# Mutating a minibinder against dUTP diphosphatase

The target, dUTP diphosphatase: MIVTNVKYFDEKMPKLEKKPHGDWIDVRAASISINGEKFDWLIDDEGKYYVPYFAGQFLLIGLGIAIQCPDRHEAHVAPRSSTFKNYGLIQTNSVGVIDWSYRGNNDQWFSPMLAMRDGRIEKYDRIAQFRFVEKMPRLSIKECVEFVDSVDRGGYGSTGVK

The starting 85-residue minibinder: QKKAIKKAIEFVAKIFRKYPDDIRKFARVLNKEFKKRGKEISLFGISERRAVDYLLQYHTVLKKKGFSNEEIEEELVELIEQMAR

Backbone model:
Amino acid sequence: MIVTNVKYFDEKMPKLEKKPHGDWIDVRAASISINGEKFDWLIDDEGKYYVPYFAGQFLLIGLGIAIQCPDRHEAHVAPRSSTFKNYGLIQTNSVGVIDWSYRGNNDQWFSPMLAMRDGRIEKYDRIAQFRFVEKMPRLSIKECVEFVDSVDRGGYGSTGVK
Amino acid sequence: QKKAIKKAIEFVAKIFRKYPDDIRKFARVLNKEFKKRGKEISLFGISERRAVDYLLQYHTVLKKKGFSNEEIEEELVELIEQMAR
């Protein structure tokens, strides 16, 4: 069993939970910056904490955690399958890569997202997910002019079947 | 139409003056009043929730830029007029 250390920047934040059947762990919105300005959590009519955003705004979402990745591992952060449906947010770096060296006490994890529509994020909403990935083995990259004994596979519908 | 705009301005200004330094209380009261009085203070072409969210985001930005409470109130009133066309 590999043990990893998690630091929480927000003591009230729900703790990370590894589920038995999934490789990905949900992460939550702990702070929001919009176009470089950090916003305080507002309160709606039901007493829920939220930050509103509008289409075209860039959100830097603090995930409220720092993790020392295990030896020979890094972490990849992706949106959840429901992130766009529920929030209209697109993660702008496609996949967030947290390399092993990002292991300081102040190396908080963030998810950068572009709003494609107006919306709200509630405090601690699960808006992204991560997994650990083993690092590449040592390899040597050699240039060649052509491949030997190969046939083009083709792409973009070249293998269509109906 | 003009009546709804004037009522929206009155409610926002009144709530702001009660909580000029407490954006969370301002937000909570503003969300409640706009939800409760939606027909009375409707800003044509924009939902009550969206109007509240515009006002609150703008308030946050102005406060961080160091605007006085009097300046913020004036800007919020102007924003209501802009949202109403």

The site is a patch of strands and loops. Target residues Glu37 to Asp45 mix acidic side chains with hydrophobic Phe39, Leu42 and Ile43, while Tyr50, Pro52, Phe54, Asp118 and Arg120 extend the surface. The binder meets it with helices 2 and 3.

All structures and binding effects here are computed, not measured, and may be mistaken. Each variant is built on and compared with the template, the best design so far.

## 1. R28H

The binder with R28H is predicted to be a much weaker hit than the template. Arg28, in helix 2, lies against target Ile43, and their backbones hydrogen-bond. Histidine could in principle keep that bond, but the variant finds no reliable binding mode, leaving the cause unclear.

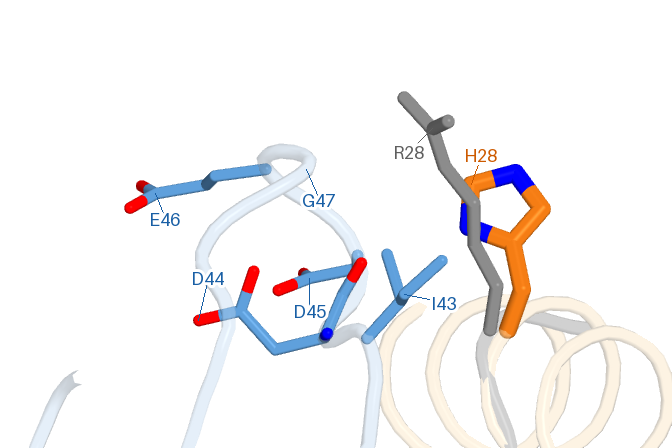
R28H near target Ile43, Asp44 and Asp45, with the old side chain gray, the new one orange and target residues blue. Throughout, dashed lines are the polar contacts of just the one model drawn; a bond that most other predictions lack is treated as absent in the text.

## 2. K35L and R49E

Together, K35L and R49E are predicted to be strongly unfavorable for binding. Leucine cannot replace the salt bridge from Lys35, in helix 2, to target Asp45. Glutamate might seem a better neighbor for target Arg120 than helix 3's like-charged Arg49, but the complex cannot be placed with confidence, and neither mutation can be singled out.

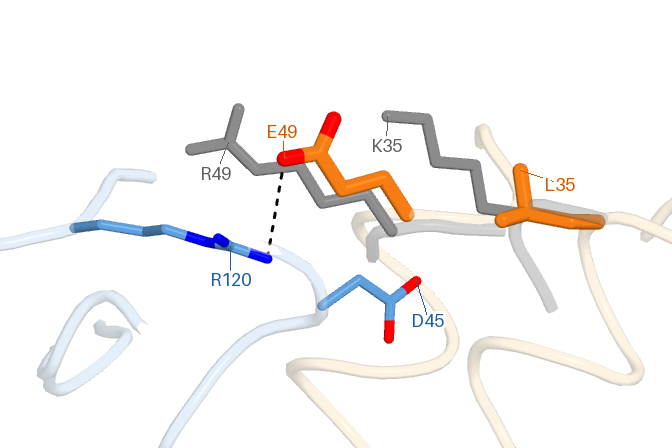
K35L and R49E with target Asp45 and Arg120.

## 3. L56I

Predicted binding under L56I is severely impaired. Either side chain reaches from helix 3 to target Leu42. However, binder Asn31 loses its hydrogen bond to the target's Ile43 backbone and its contact with Asp45, and binder Arg24 leaves target Tyr49. A new salt bridge from Lys35 to target Glu46 does not compensate. Isoleucine's β-branch may disturb how neighboring helix 2 sits.

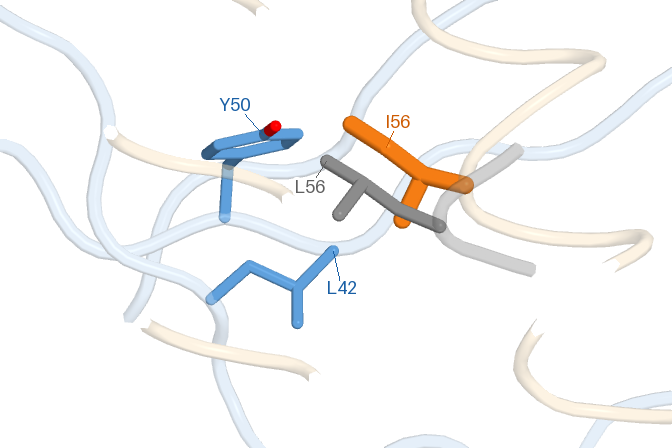
L56I beside target Leu42 and Tyr50.

## 4. R49K

If we introduce R49K, we see looser predicted binding. Lysine, like arginine, rests against target Arg120 with a like charge, so the contacts do not explain the loss. Possibly arginine's flat guanidinium stacks better against another arginine.

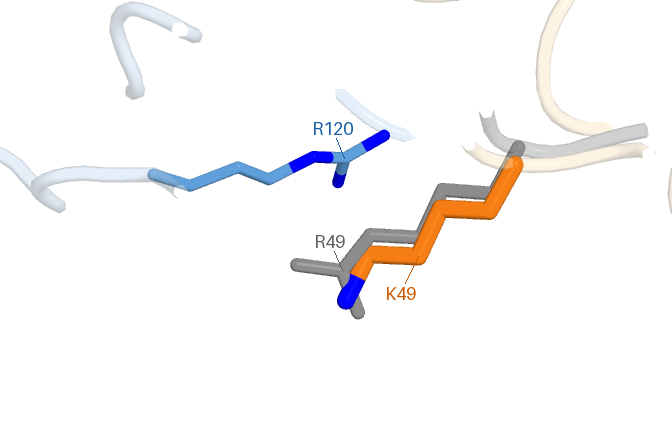
R49K beside target Arg120.

## 5. R28W

Against the target, R28W makes for a far worse predicted binder. No dependable complex emerges to show what becomes of Arg28's contacts with target Ile43. The bulky indole may be hard to fit so close to the target backbone.

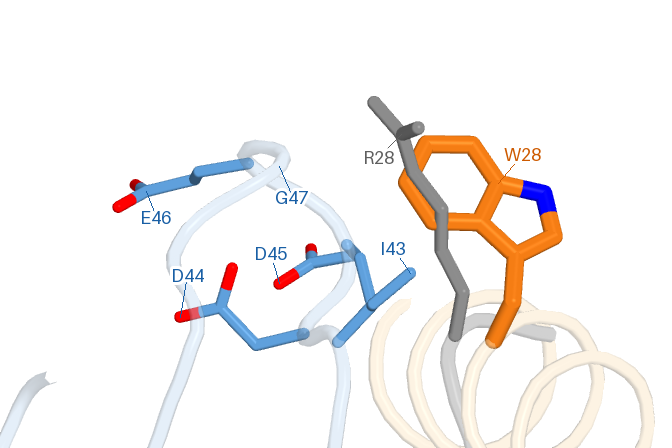
R28W near target Ile43 through Gly47.

## 6. R24L and L56Y

When you put R24L and L56Y into the binder, predicted affinity falls sharply. Leu24, in helix 2, touches target Asp40 but loses arginine's hydrogen bond to the Trp41 backbone and its contacts with Ile43 and Tyr49. Tyr56 keeps target Leu42, adds Phe39 and Pro52, and bonds to the Asp40 backbone. Yet the binder shifts: Ala27 leaves target Leu42, and Asn31 trades its bond to the target's Ile43 backbone for one to Asp45. The added contacts seem to come at the cost of helix 2's seating.

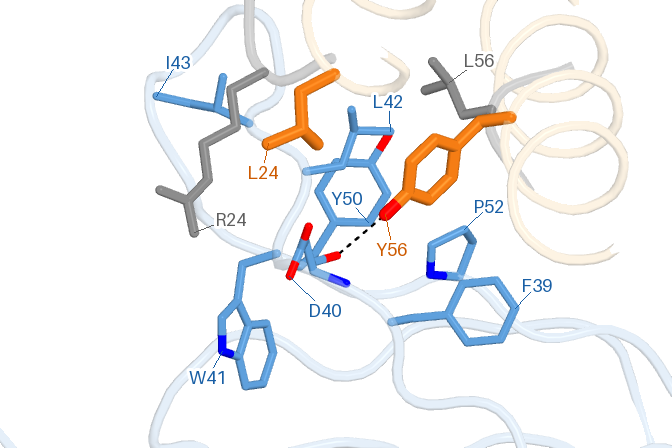
R24L and L56Y among target Phe39, Asp40, Trp41, Leu42, Ile43 and Pro52.

## 7. K64N

With K64N, the binder is a stronger predicted hit than the template. Lys64, in helix 3, hydrogen-bonds to the backbone of target Lys38. Asparagine keeps that bond and adds one to target Glu37, suggesting that a short amide suits this loop. K64N joins the template.

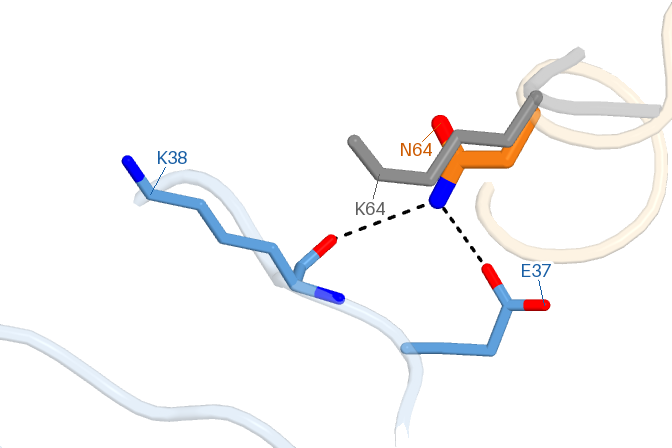
K64N beside target Glu37 and Lys38.

## 8. D53Q

D53Q is predicted to be highly unfavorable for binding. From helix 3, Asp53 forms a salt bridge with target Arg120, hydrogen-bonds to Tyr50 and nestles against Pro52 and Phe54. Glutamine is longer and uncharged, which probably undoes this arrangement, though the modelled complex is too uncertain to show it.

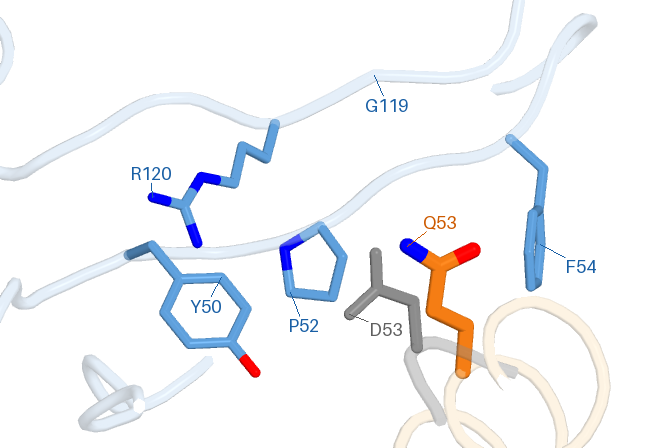
D53Q among target Tyr50, Pro52, Phe54 and Arg120.

## 9. V61P

Under V61P, modelled binding is impaired. Val61 only grazes target Phe39, whereas proline contacts both Phe39 and Glu37. However, binder Asn64 loses its bond to the target's Lys38 backbone. Proline lacks the amide hydrogen a helix needs, so it may distort this part of helix 3.

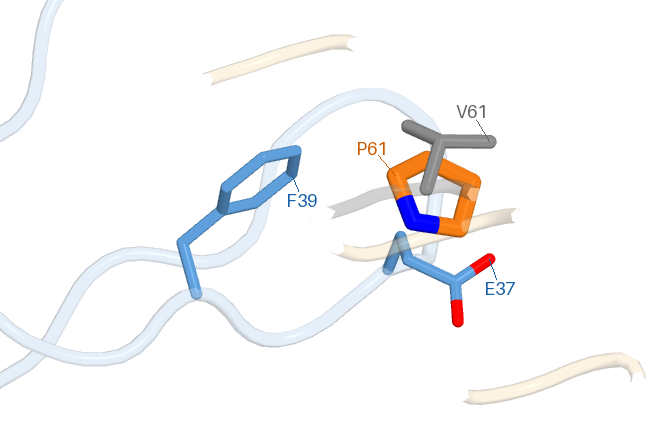
V61P beside target Glu37 and Phe39.

## 10. R24Q

Introducing R24Q gives looser predicted binding. Glutamine keeps the bond to the target's Trp41 backbone and the contact with Ile43, but no longer reaches Tyr49. Binder Asp53 also loses its bond to target Tyr50. In this template, the shorter side chain appears to give up contact without replacing it.

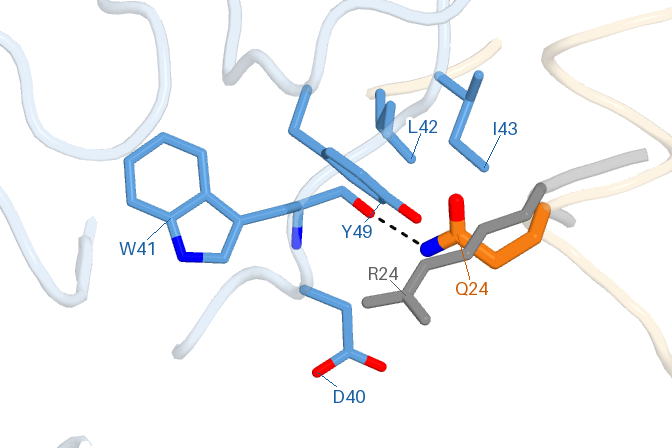
R24Q near target Trp41, Ile43 and Tyr49.

## 11. R49W

R49W makes for a worse binder in the prediction. Tryptophan removes the like charge but only brushes target Arg120, and binder Arg50 now sits close to that positive residue. Snug contact here may matter more than relieving repulsion.

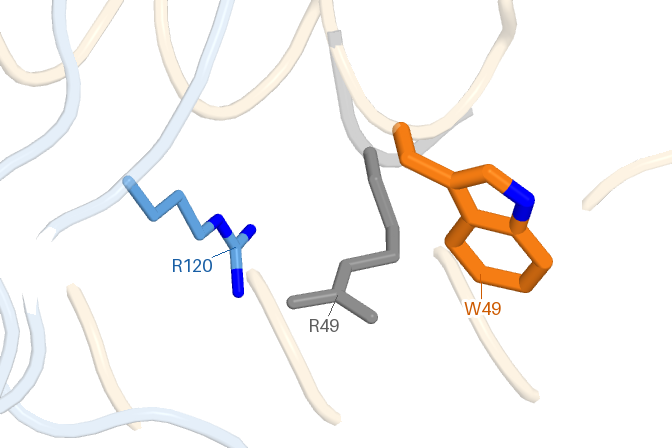
R49W beside target Arg120.

## 12. A27S

When you put A27S into the binder, predicted affinity rises. Serine keeps alanine's contact with target Leu42 and adds a hydrogen bond to the Ile43 backbone, while binder Lys35 settles against target Asp45. The hydroxyl seems small enough to fit while tying helix 2 to the strand. A27S is carried forward.

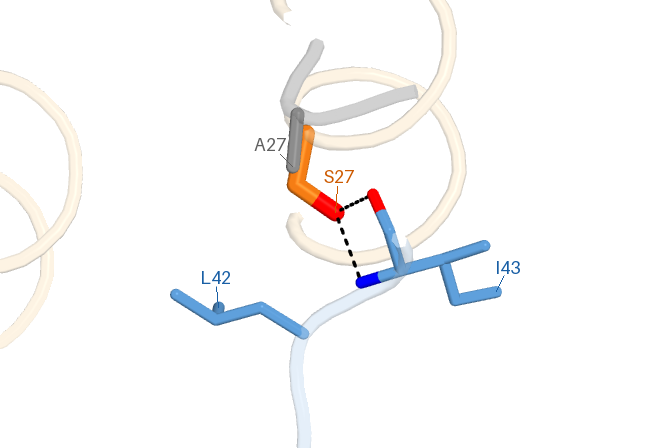
A27S beside target Leu42 and Ile43.

## 13. R24Q and R28H

The binder with R24Q and R28H is predicted to be a stronger hit than the template. In this template, Arg24 forms a salt bridge with target Asp40 but also lies near positively charged Lys123. Gln24 sheds both interactions and retains target Trp41 and Ile43. His28 keeps the Ile43 contacts, touches target Asp45 and hydrogen-bonds to the Asp44 backbone.

Each mutation did worse alone, on earlier templates lacking Ser27. They may depend on each other, on the serine, or on both. The pair enters the template.

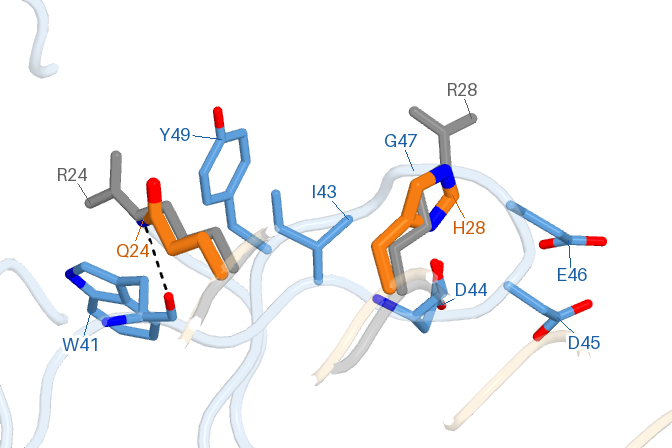
R24Q and R28H along target Trp41, Ile43, Asp44 and Asp45.

## 14. N31L

N31L is predicted to be very unfavorable for binding. Asn31, in helix 2, hydrogen-bonds to target Tyr50 and the Ile43 backbone while lying against Asp44 and Asp45. Leucine can make neither bond and scarcely reaches Asp45. Binder Ser27 and His28 also lose their bonds to target Ile43, which Gln24 picks up, suggesting that the helix slips.

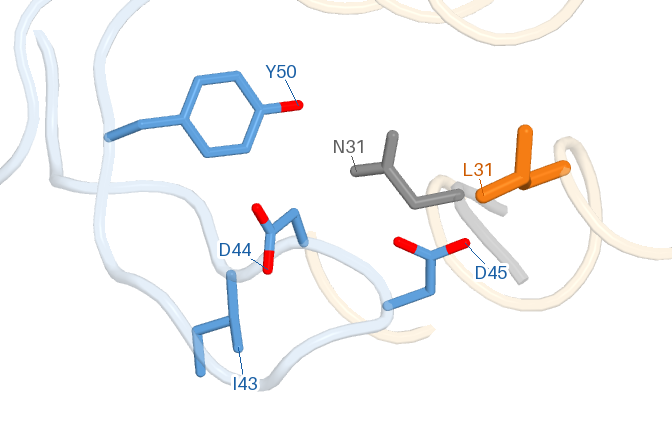
N31L among target Ile43, Asp44, Asp45 and Tyr50.

## 15. A4M and N31L

Binding under A4M and N31L is predicted to be badly impaired. Position 4, in helix 1, has no lasting target contact as either residue. Leu31 contacts only target Asp45, and Ser27 and His28 again release target Ile43. A new bond from Arg49 to target Tyr50 brings no rescue, and the resemblance to N31L alone points to the leucine.

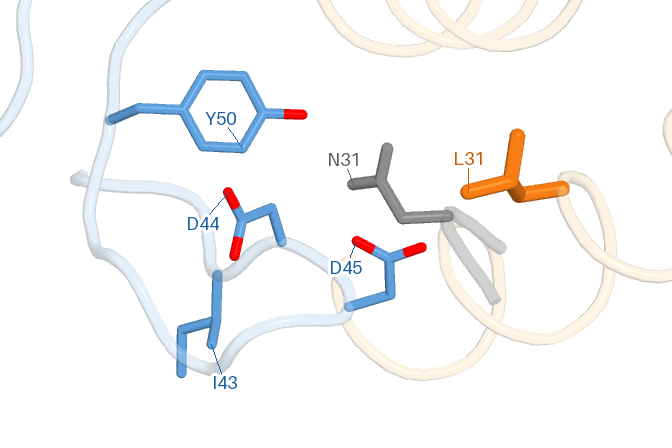
The N31L mutation of this variant, with target Ile43, Asp44, Asp45 and Tyr50.

## 16. N31L and R49S

If we introduce N31L and R49S, we see looser predicted binding. Leu31 lies against target Asp44, Asp45 and Tyr50, but without asparagine's hydrogen bonds. Ser49 leaves target Arg120, and binder Asp53 loses touch with target Phe54. The drop is smaller than with N31L alone, perhaps because Ser27 and His28 keep their bonds to the strand.

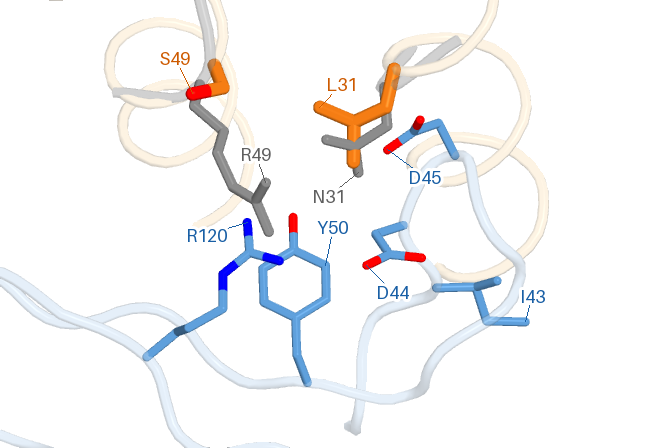
N31L and R49S with target Ile43, Asp44, Asp45, Tyr50 and Arg120.

## The final design

The best design is variant 13, carrying R24Q, A27S, R28H and K64N: QKKAIKKAIEFVAKIFRKYPDDIQKFSHVLNKEFKKRGKEISLFGISERRAVDYLLQYHTVLKNKGFSNEEIEEELVELIEQMAR

It is predicted to bind far better than the starting design, with a confidently modelled interface.

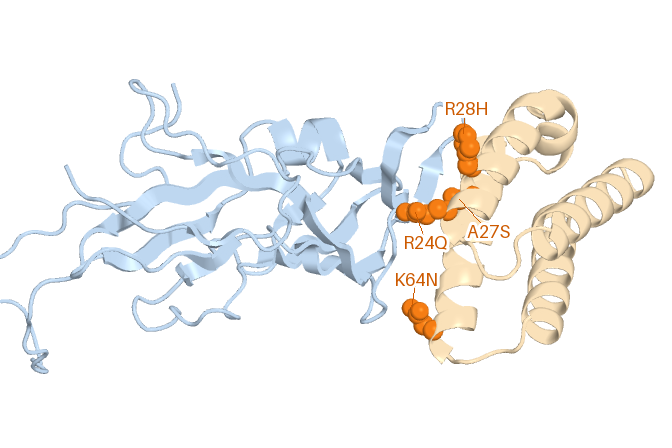
The final complex, with the target pale blue, the binder pale orange and the mutated side chains as orange spheres.

## What this target wants

The predictions favor polar side chains on helix 2 that hydrogen-bond to the target backbone from Trp41 to Asp44. That means serine at binder position 27, asparagine at 31, and glutamine at 24 with histidine at 28, taken as a pair alongside Ser27. Binder Lys35 supplies a positive partner for target Asp45.

On helix 3, they favor acidic Asp53 facing target Tyr50 and Arg120, leucine at 56 against target Leu42, and a short amide at 64 for target Glu37 and Lys38. Arg49 fares better than lysine or tryptophan despite the like charge nearby.

They disfavor leucine at 31, tryptophan at 28, a neutral amide at 53, isoleucine at 56 and proline at 61. Above all, they argue against extra contacts that cost helix 2 its hydrogen bonds to the backbone of target Ile43.